# Shaping a nanobody against a bacterial replication protein

The starting design is a nanobody that rests all three complementarity-determining regions (CDRs), and a little of its framework, against a bacterial replication protein. Nothing here has been assayed: every structure and every effect on binding is a model's prediction.

Target: MTHRTKVVPNDKQALLDGKNYEMYNLDLMRKVFPRIIAEHDTAHNRVQRKPQIRDVIALYFYLLSYVDGKHTREDGTKSDRFGASFPSHEKISADLGIAAKRIKPLVDVLEANGLVRTKLKWNGKWYYVSFCPRITDEGYLVNADGEKVVPDNFMYLAR

Starting nanobody: QVQLVESGGGLVQAGGSLRLSCAASGFTDDIYLMAWYRQAPGKEREWVAAITVSWGTTRYADSVKGRFTISRDNAKNTVYLQMNSLKPEDTAVYYCNVRLSFYASRGNNYWGQGTQVTVSA

Here is the predicted structure of the unmutated complex.
Amino acid sequence: MTHRTKVVPNDKQALLDGKNYEMYNLDLMRKVFPRIIAEHDTAHNRVQRKPQIRDVIALYFYLLSYVDGKHTREDGTKSDRFGASFPSHEKISADLGIAAKRIKPLVDVLEANGLVRTKLKWNGKWYYVSFCPRITDEGYLVNADGEKVVPDNFMYLAR
Amino acid sequence: QVQLVESGGGLVQAGGSLRLSCAASGFTDDIYLMAWYRQAPGKEREWVAAITVSWGTTRYADSVKGRFTISRDNAKNTVYLQMNSLKPEDTAVYYCNVRLSFYASRGNNYWGQGTQVTVSA
Repeated sequence: MTHRTKVVPNDKQALLDGKNYEMYNLDLMRKVFPRIIAEHDTAHNRVQRKPQIRDVIALYFYLLSYVDGKHTREDGTKSDRFGASFPSHEKISADLGIAAKRIKPLVDVLEANGLVRTKLKWNGKWYYVSFCPRITDEGYLVNADGEKVVPDNFMYLAR
Repeated sequence: QVQLVESGGGLVQAGGSLRLSCAASGFTDDIYLMAWYRQAPGKEREWVAAITVSWGTTRYADSVKGRFTISRDNAKNTVYLQMNSLKPEDTAVYYCNVRLSFYASRGNNYWGQGTQVTVSA
């Protein structure tokens, strides 16, 4: 039997074995983002050129891909980086091809919908990304108290 | 305890200016945005302006764009509404609104008592 370059499987188990993945709630794509798109379009129903909202999806998953999973610092103290994503706006713009001026309004939409919490830290903006453990049938996130996170519609408006 | 204290309302002639303030204190959770709403007699409360805490992004209702400016003083945790070129249609009770991060516990939406603005013709 002649051995050649081993074919690497291209299946789900191969991804799991590589350990370079992140989980997300499927209702994000099935319910939440469709609702956000519909609400954004309704907020702009009188304009001929609507701002592109679909980049909010790319932005969410980009931030999710950089979430820090480390609970504890090397000195044993609790890390404030756990669950945080902190790419610069310059990096986001370069990697996603989103104009830098559009990033803040897109993050505002994410935050208004409970998908991201932003904090200003000494070294820049940090994003705490929701893993969306509970989503209603209508596509709203549910907060710790069991209440729907309903965005203020004005958060869809451009500056 | 959580407090929202509004000030700066009053009577002004059309074309005049007023500056509203809302001082927020006692919040232990992150505030995500501060906003102004208004309610004229016999009408529903309507949104006027908002500012995000993180970046200071401002948004305005179409009826006040170019005339009103929302701003925030980070050191005092105070939001302002500068109202210029006032019209009789701006007559209303103006309410300060604070929204906490959605990760906060129950009670993530807080309202002030309101301040009266009256614009005479």

Numbering runs sequentially along each chain, without an antibody scheme. In the binder's CDR1, D30 pairs with target K119, and Y32 lies against target E111 and A112. Binder L33, W47 and A50 gather around F154 on a target helix. In CDR2, W55 settles between helices and strands of the target, while R59 pairs with target D108. In CDR3, R99 pairs with target D152, and F102 and Y103 meet the target's strands and adjoining loops.

Each variant is built on, and compared with, the best design so far, called the template.

## 1. Y103W and G107K

In CDR3, Y103 rests on target R117 and hydrogen-bonds to the backbone of target Y128; G107 has no lasting contact. The expectation is that these replacements strengthen binding. W103 spreads across target R117, Y128, V129 and S130, whereas K107 finds no steady partner. The broader ring is the likelier cause, though it is not tested alone. Both replacements enter the template.

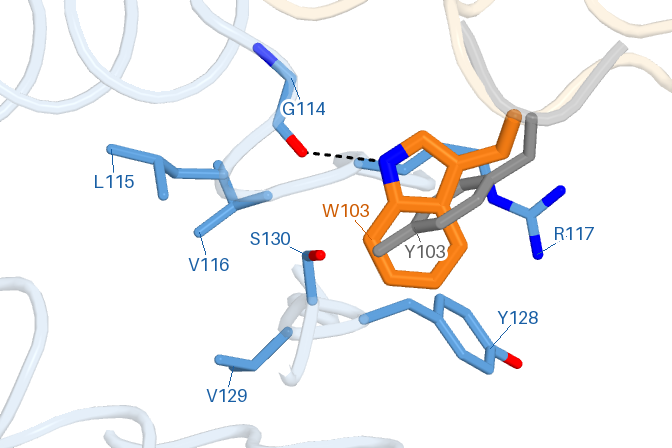
Y103W, with the old side chain gray, the new one orange, and target residues, including R117 and Y128, blue. Dashes in these pictures mark polar contacts in a single prediction; some don't hold up in repeat predictions, and the text doesn't count them.

## 2. Y32G and R99Y

Binder Y32 leans on target E111, and R99 forms a salt bridge with target D152. Incorporating both replacements is predicted to reduce affinity. Neither new residue holds a contact, although binder T57 gains a hydrogen bond to target D108. Glycine has no side chain and tyrosine no charge, so either loss could matter.

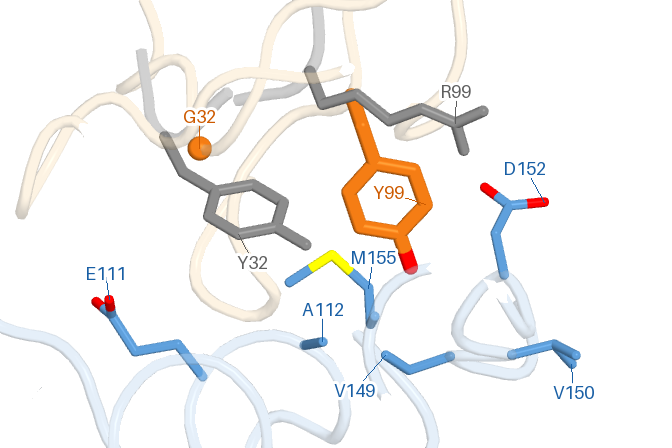
Y32G and R99Y with target E111, A112 and D152.

## 3. Y32D and R59Y

Binder Y32 touches target E111, while R59 pairs with target D108 and hydrogen-bonds to the target backbone at F154 and L157. The computed consequence is that binding worsens. D32 loses the contact and brings negative charge toward an acidic helix, a plausible penalty. Y59 hydrogen-bonds to target D108 and packs around F154, but lacks the salt bridge and backbone bonds.

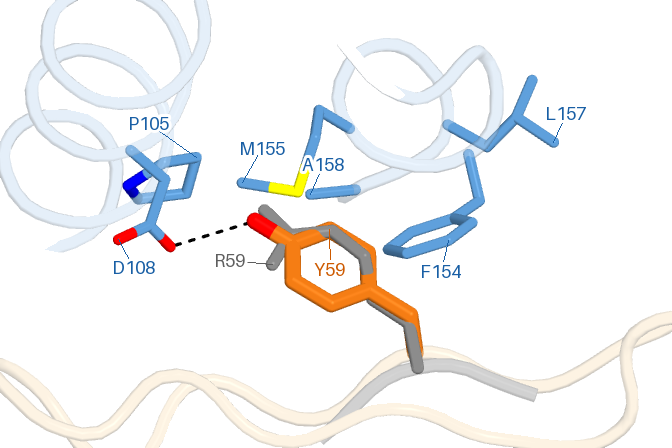
R59Y with target D108, F154, M155 and A158.

## 4. W55S and R99I

Consider replacing both W55, which nestles among target H89, K104, V107, K125 and Y127, and R99, the partner of target D152. Relative to the template, predicted affinity is sharply lowered. S55 reaches only target K104 and D108, and I99 merely grazes D152. Losing a broad aromatic surface together with a charge pair probably explains the size of the drop.

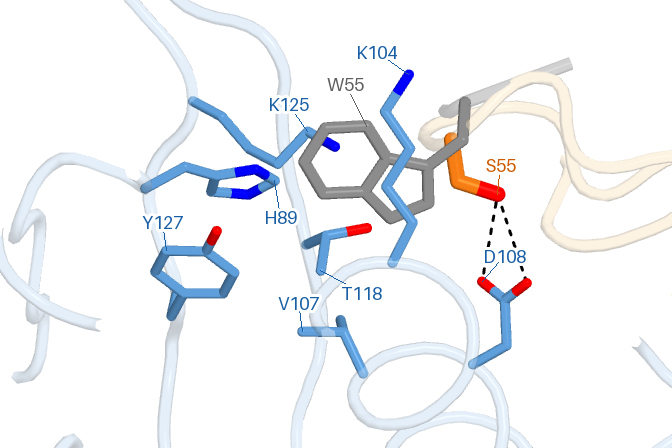
W55S with target H89, K104, D108 and Y127.

## 5. D30W, T52L and S105H

Binder D30 pairs with target K119; T52 in CDR2 skims target D108 and M155, and S105 in CDR3 skims target D145. In the model, the replacements render the binder less sticky. L52 packs more fully against its neighbours, but W30 and H105 make only glancing contact, and binder R59 loses some of its hold. The added packing apparently cannot repay the lost salt bridge and nearby disturbance.

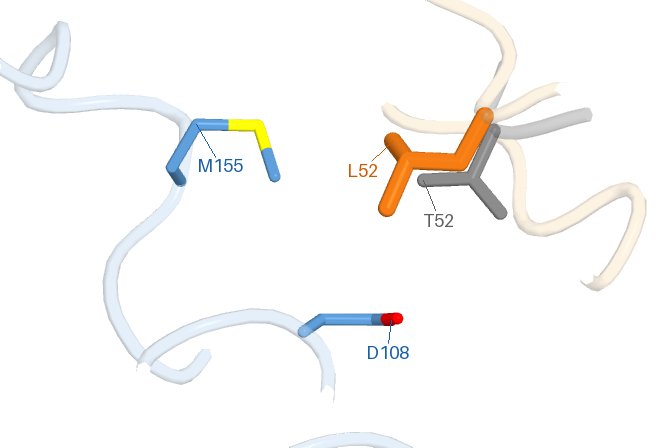
T52L with target D108 and M155.

## 6. W103F and S105T

Binder W103 covers target R117 and Y128 through S130, while S105 brushes target D145. With these replacements, modelled binding would probably be compromised. F103 retains target R117 and S130 but releases Y128 and V129, and T105 stays peripheral. The smaller ring seems to cover this surface less well.

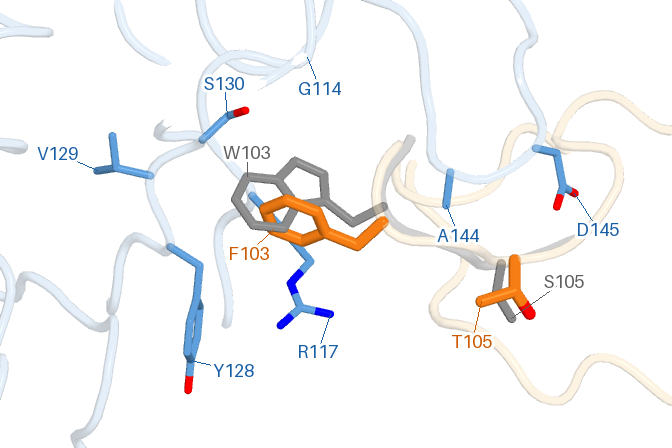
W103F and S105T with target R117, S130 and D145.

## 7. W103Y and R106S

Binder W103 lies across the target strands at R117 and Y128, and the backbone of R106 hydrogen-bonds to target D145. The prediction is that this pair weakens binding. Neither new residue keeps a steady contact, even though tyrosine made contacts here in the starting design. The two changes may jointly loosen CDR3.

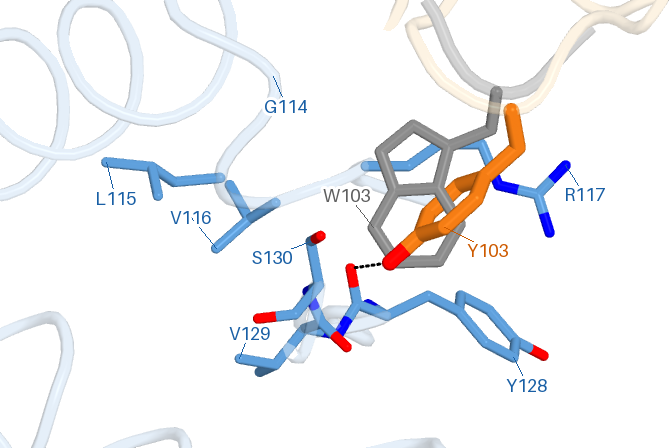
W103Y with target R117, Y128, V129 and S130.

## 8. R99Y and F102Y

In CDR3, R99 pairs with target D152, and F102 touches target G114, N143 and V149. Incorporating the two tyrosines is expected to reduce affinity greatly. Y102 adds contacts with target L141 and V142, including a hydrogen bond to the latter's backbone, while Y99 scarcely reaches D152. The lost salt bridge is a likely cost, and burying a hydroxyl may be another.

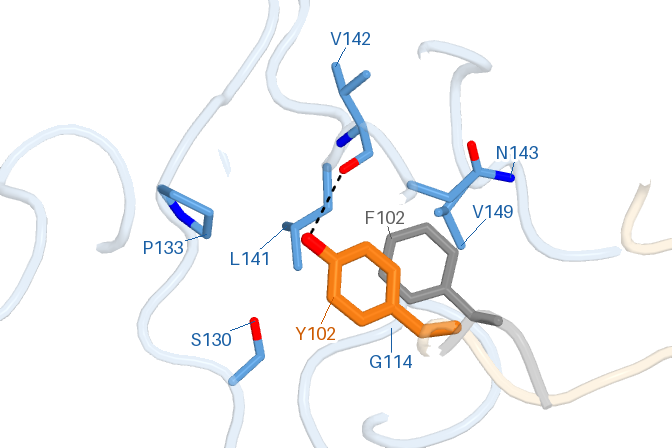
F102Y with target G114, L141, V142 and V149.

## 9. R99N and S101D

These CDR3 replacements affect R99, paired with target D152, and S101, which rests against target R117. Their predicted consequence is poorer binding. D101 forms salt bridges with target R117 and K119, but N99 hardly meets D152. New charge pairs apparently do not substitute for the old one, perhaps because binder D30 already serves that basic patch.

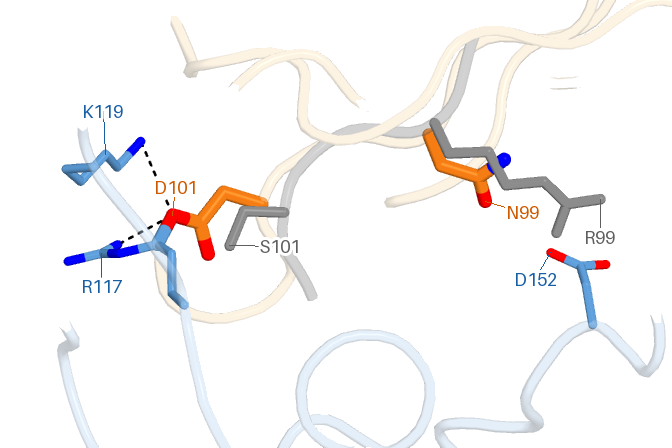
S101D and R99N with target R117, K119 and D152.

## 10. R59L and R106K

Consider two binder arginines: R59 links target D108 to the helix carrying F154, and R106 bonds through its backbone to target D145. With both replaced, predicted affinity is raised. L59 packs against target F154, M155, L157 and A158, binder T57 gains a hydrogen bond to D108, and K106 preserves the backbone bond. Leucine plausibly suits this nonpolar patch, though the lysine may contribute. Both are carried forward.

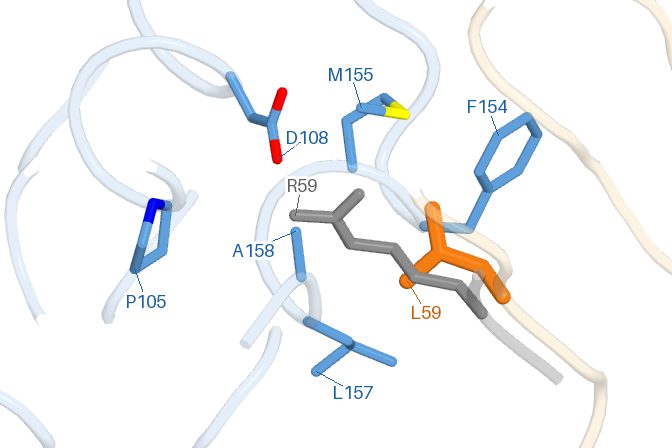
R59L with target F154, M155, L157 and A158.

## 11. S54G and S101T

Binder S54, in CDR2, sits against target T118, and S101 against target R117. As modelled, the replacements leave the binder less adhesive. T101 keeps its contact, but G54 only brushes target T118 and K125. Glycine removes a side chain and frees the backbone, which may make CDR2 costlier to hold in place.

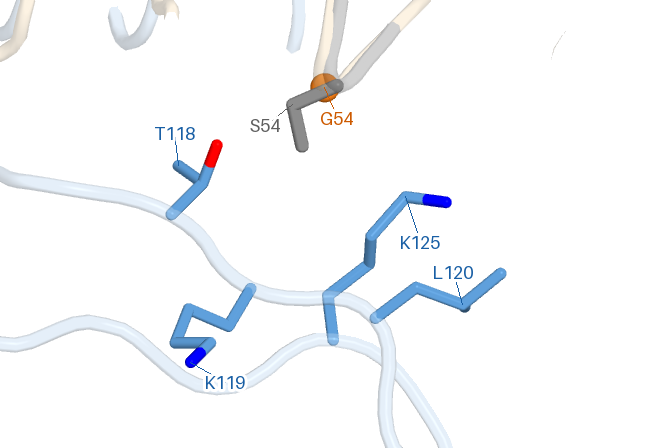
S54G with target T118 and K125.

## 12. W55S, L59R and F102P

Binder W55 fills the site around target V107 and Y127, L59 covers the target's F154 patch, and F102 touches target A112, G114 and V149. If all three were replaced, predicted binding would be about the same. The binder shifts: S55 hydrogen-bonds to target K104 and D108, P102 meets target E111 and A112, and R59 and K107 pair with target D108 and D145, respectively. These contacts may offset the missing tryptophan. The template is retained.

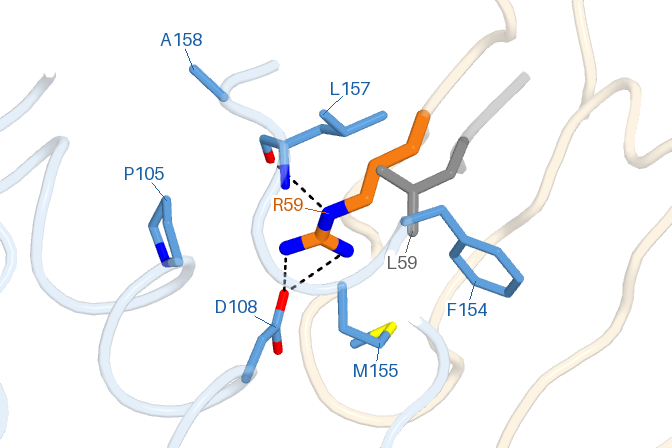
L59R with target D108, F154, M155 and L157.

## 13. D30E, L59V and F102S

Binder D30 now pairs with target R117 and K119, L59 lies along the target's F154 helix, and F102 meets target A112, G114 and V149. The forecast is that these replacements strengthen binding. E30 keeps both salt bridges, V59 retains target F154 and A158, and S102 retains only V149. The contacts shrink, so they do not explain the gain. All three replacements join the template.

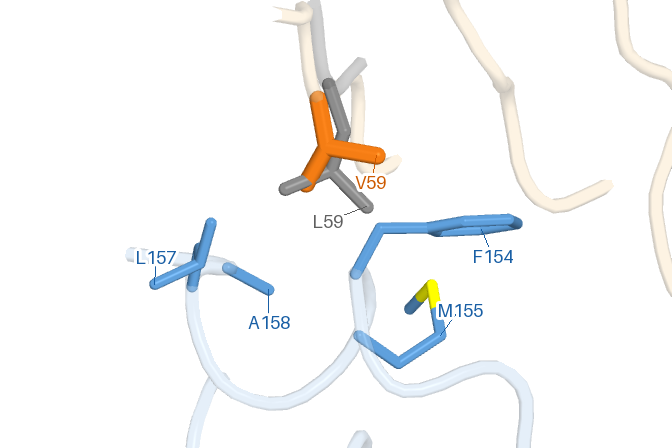
L59V with target F154 and A158.

## 14. Y32P, A104L and S105R

Binder Y32 rests on target E111; in CDR3, A104 and S105 lightly touch target N143 and D145, respectively. Incorporating these replacements is predicted to cut affinity severely. The binder can no longer be placed reliably, so new contacts cannot be assigned. Proline may distort CDR1, or the larger side chains may crowd the target loop.

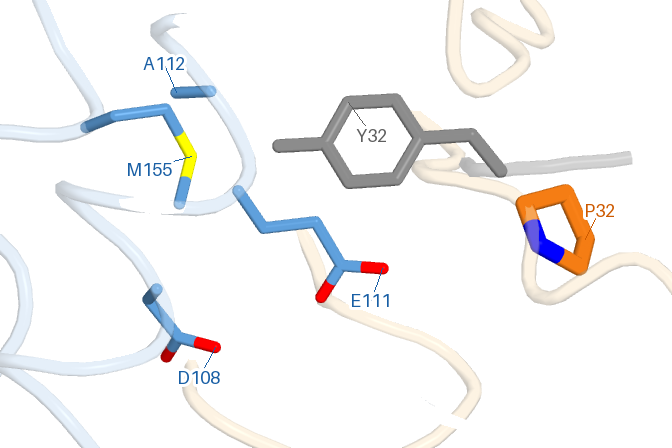
Y32P with target E111 and A112.

## 15. Y32R and W55S

Here two binder aromatics are replaced: Y32, against target E111, and W55, in the site lined by target H89, V107 and Y127. The modelled consequence is that binding worsens. R32 keeps E111 and adds a salt bridge to target D152, while S55 meets only target K104 and D108. The new charge pair probably falls short of replacing the tryptophan's packing.

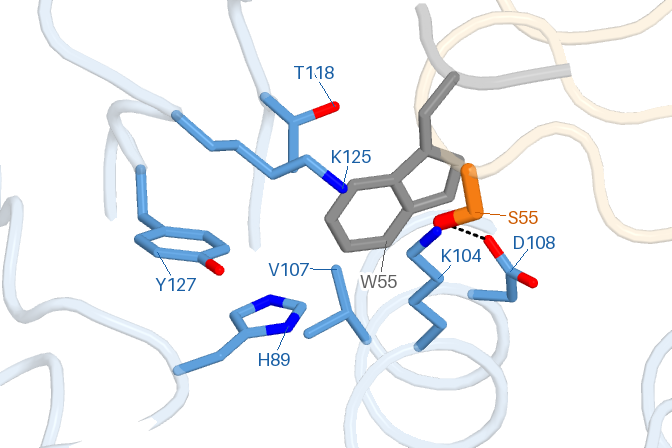
W55S with target K104, V107, D108 and Y127.

## 16. T57E, S101T and S102R

Consider three small binder residues: T57 in CDR2 hydrogen-bonds to target K104 and D108, S101 grazes target R117, and S102 touches target V149. On replacing them, computed affinity is greatly lowered. No trustworthy arrangement of the complex emerges, so explanations are tentative. Glutamate might repel target D108, and arginine might fit poorly beside nonpolar V149.

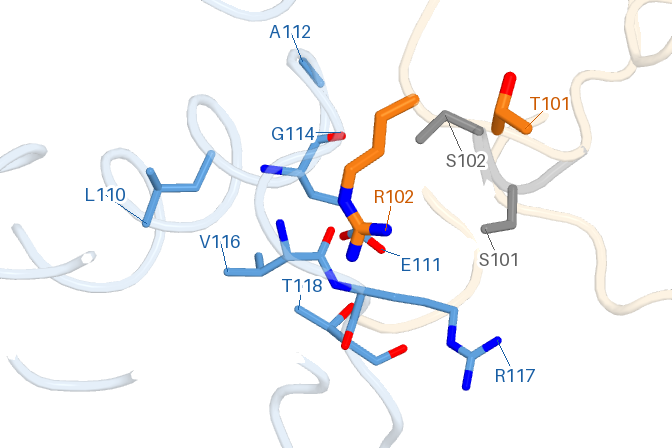
S102R and S101T, laid onto the template's pose, with target E111, G114 and R117.

## 17. E30D, Y32R and A104S

Binder E30 bridges target R117 and K119, Y32 contacts target E111, and A104 skims target N143. These replacements make the modelled binder less sticky. The shorter D30 holds only K119, R32 trades E111 for a salt bridge to target D152, and S104 has no stable partner. The lost CDR1 contacts may outweigh the one gained.

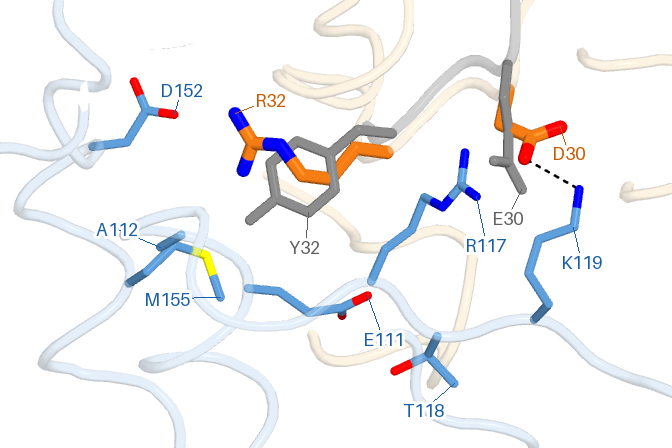
Y32R and E30D with target E111, R117, K119 and D152.

## 18. W55D and K106R

Binder W55 occupies its site beside target V107 and Y127, and the K106 backbone bonds to target D145. If both were replaced, predicted binding would be badly compromised. The binder moves, D55 pairs with target R159, R106 loses its contact, and E30 loses its salt bridges. Since earlier templates accommodate R106, the likelier cause is a small charged group replacing a large ring.

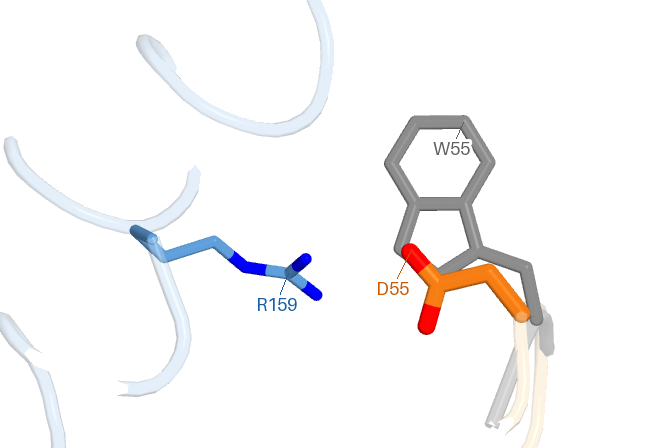
W55D with target R159, the old binder laid onto the new pose.

## The resulting design and what the target favors

The best design is variant 13, which differs from the start by D30E, R59V, F102S, Y103W, R106K and G107K. It is predicted to bind far better than the starting nanobody, and its interface is modelled with confidence.

Final nanobody: QVQLVESGGGLVQAGGSLRLSCAASGFTDEIYLMAWYRQAPGKEREWVAAITVSWGTTVYADSVKGRFTISRDNAKNTVYLQMNSLKPEDTAVYYCNVRLSSWASKKNNYWGQGTQVTVSA

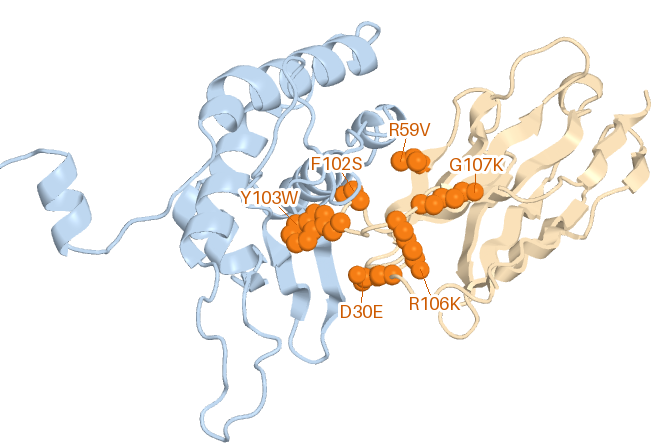
The final complex, with the target pale blue, the binder pale orange, and side chains that differ from the start as orange spheres.

Because every variant combines replacements, preferences at single positions are inferences. The predictions favor tryptophans at binder positions 55 and 103, the first beside target V107 and Y127, the second across target R117 and Y128 through S130. They also favor complementary charges, with binder R99 facing target D152 and binder E30 facing target R117 and K119.

Around target F154, they favor a nonpolar surface made of binder L33, W47, A50 and an aliphatic residue at 59. Binder Y32 against target E111 is worth keeping, as are the small hydrogen-bonding residues S54 and T57. Binder position 102 needs no ring, and either lysine or arginine at 106 can supply the backbone bond to target D145.

The predictions discourage removing the binder's charge at 99, shrinking the ring at 103, or replacing Y32. Losing W55 is tolerated only alongside other changes and a shifted pose. Acidic residues at binder positions 55 or 57, proline at 32 and arginine at 102 all appear in variants with large predicted losses, and extra contacts elsewhere seldom make up for giving up a central one.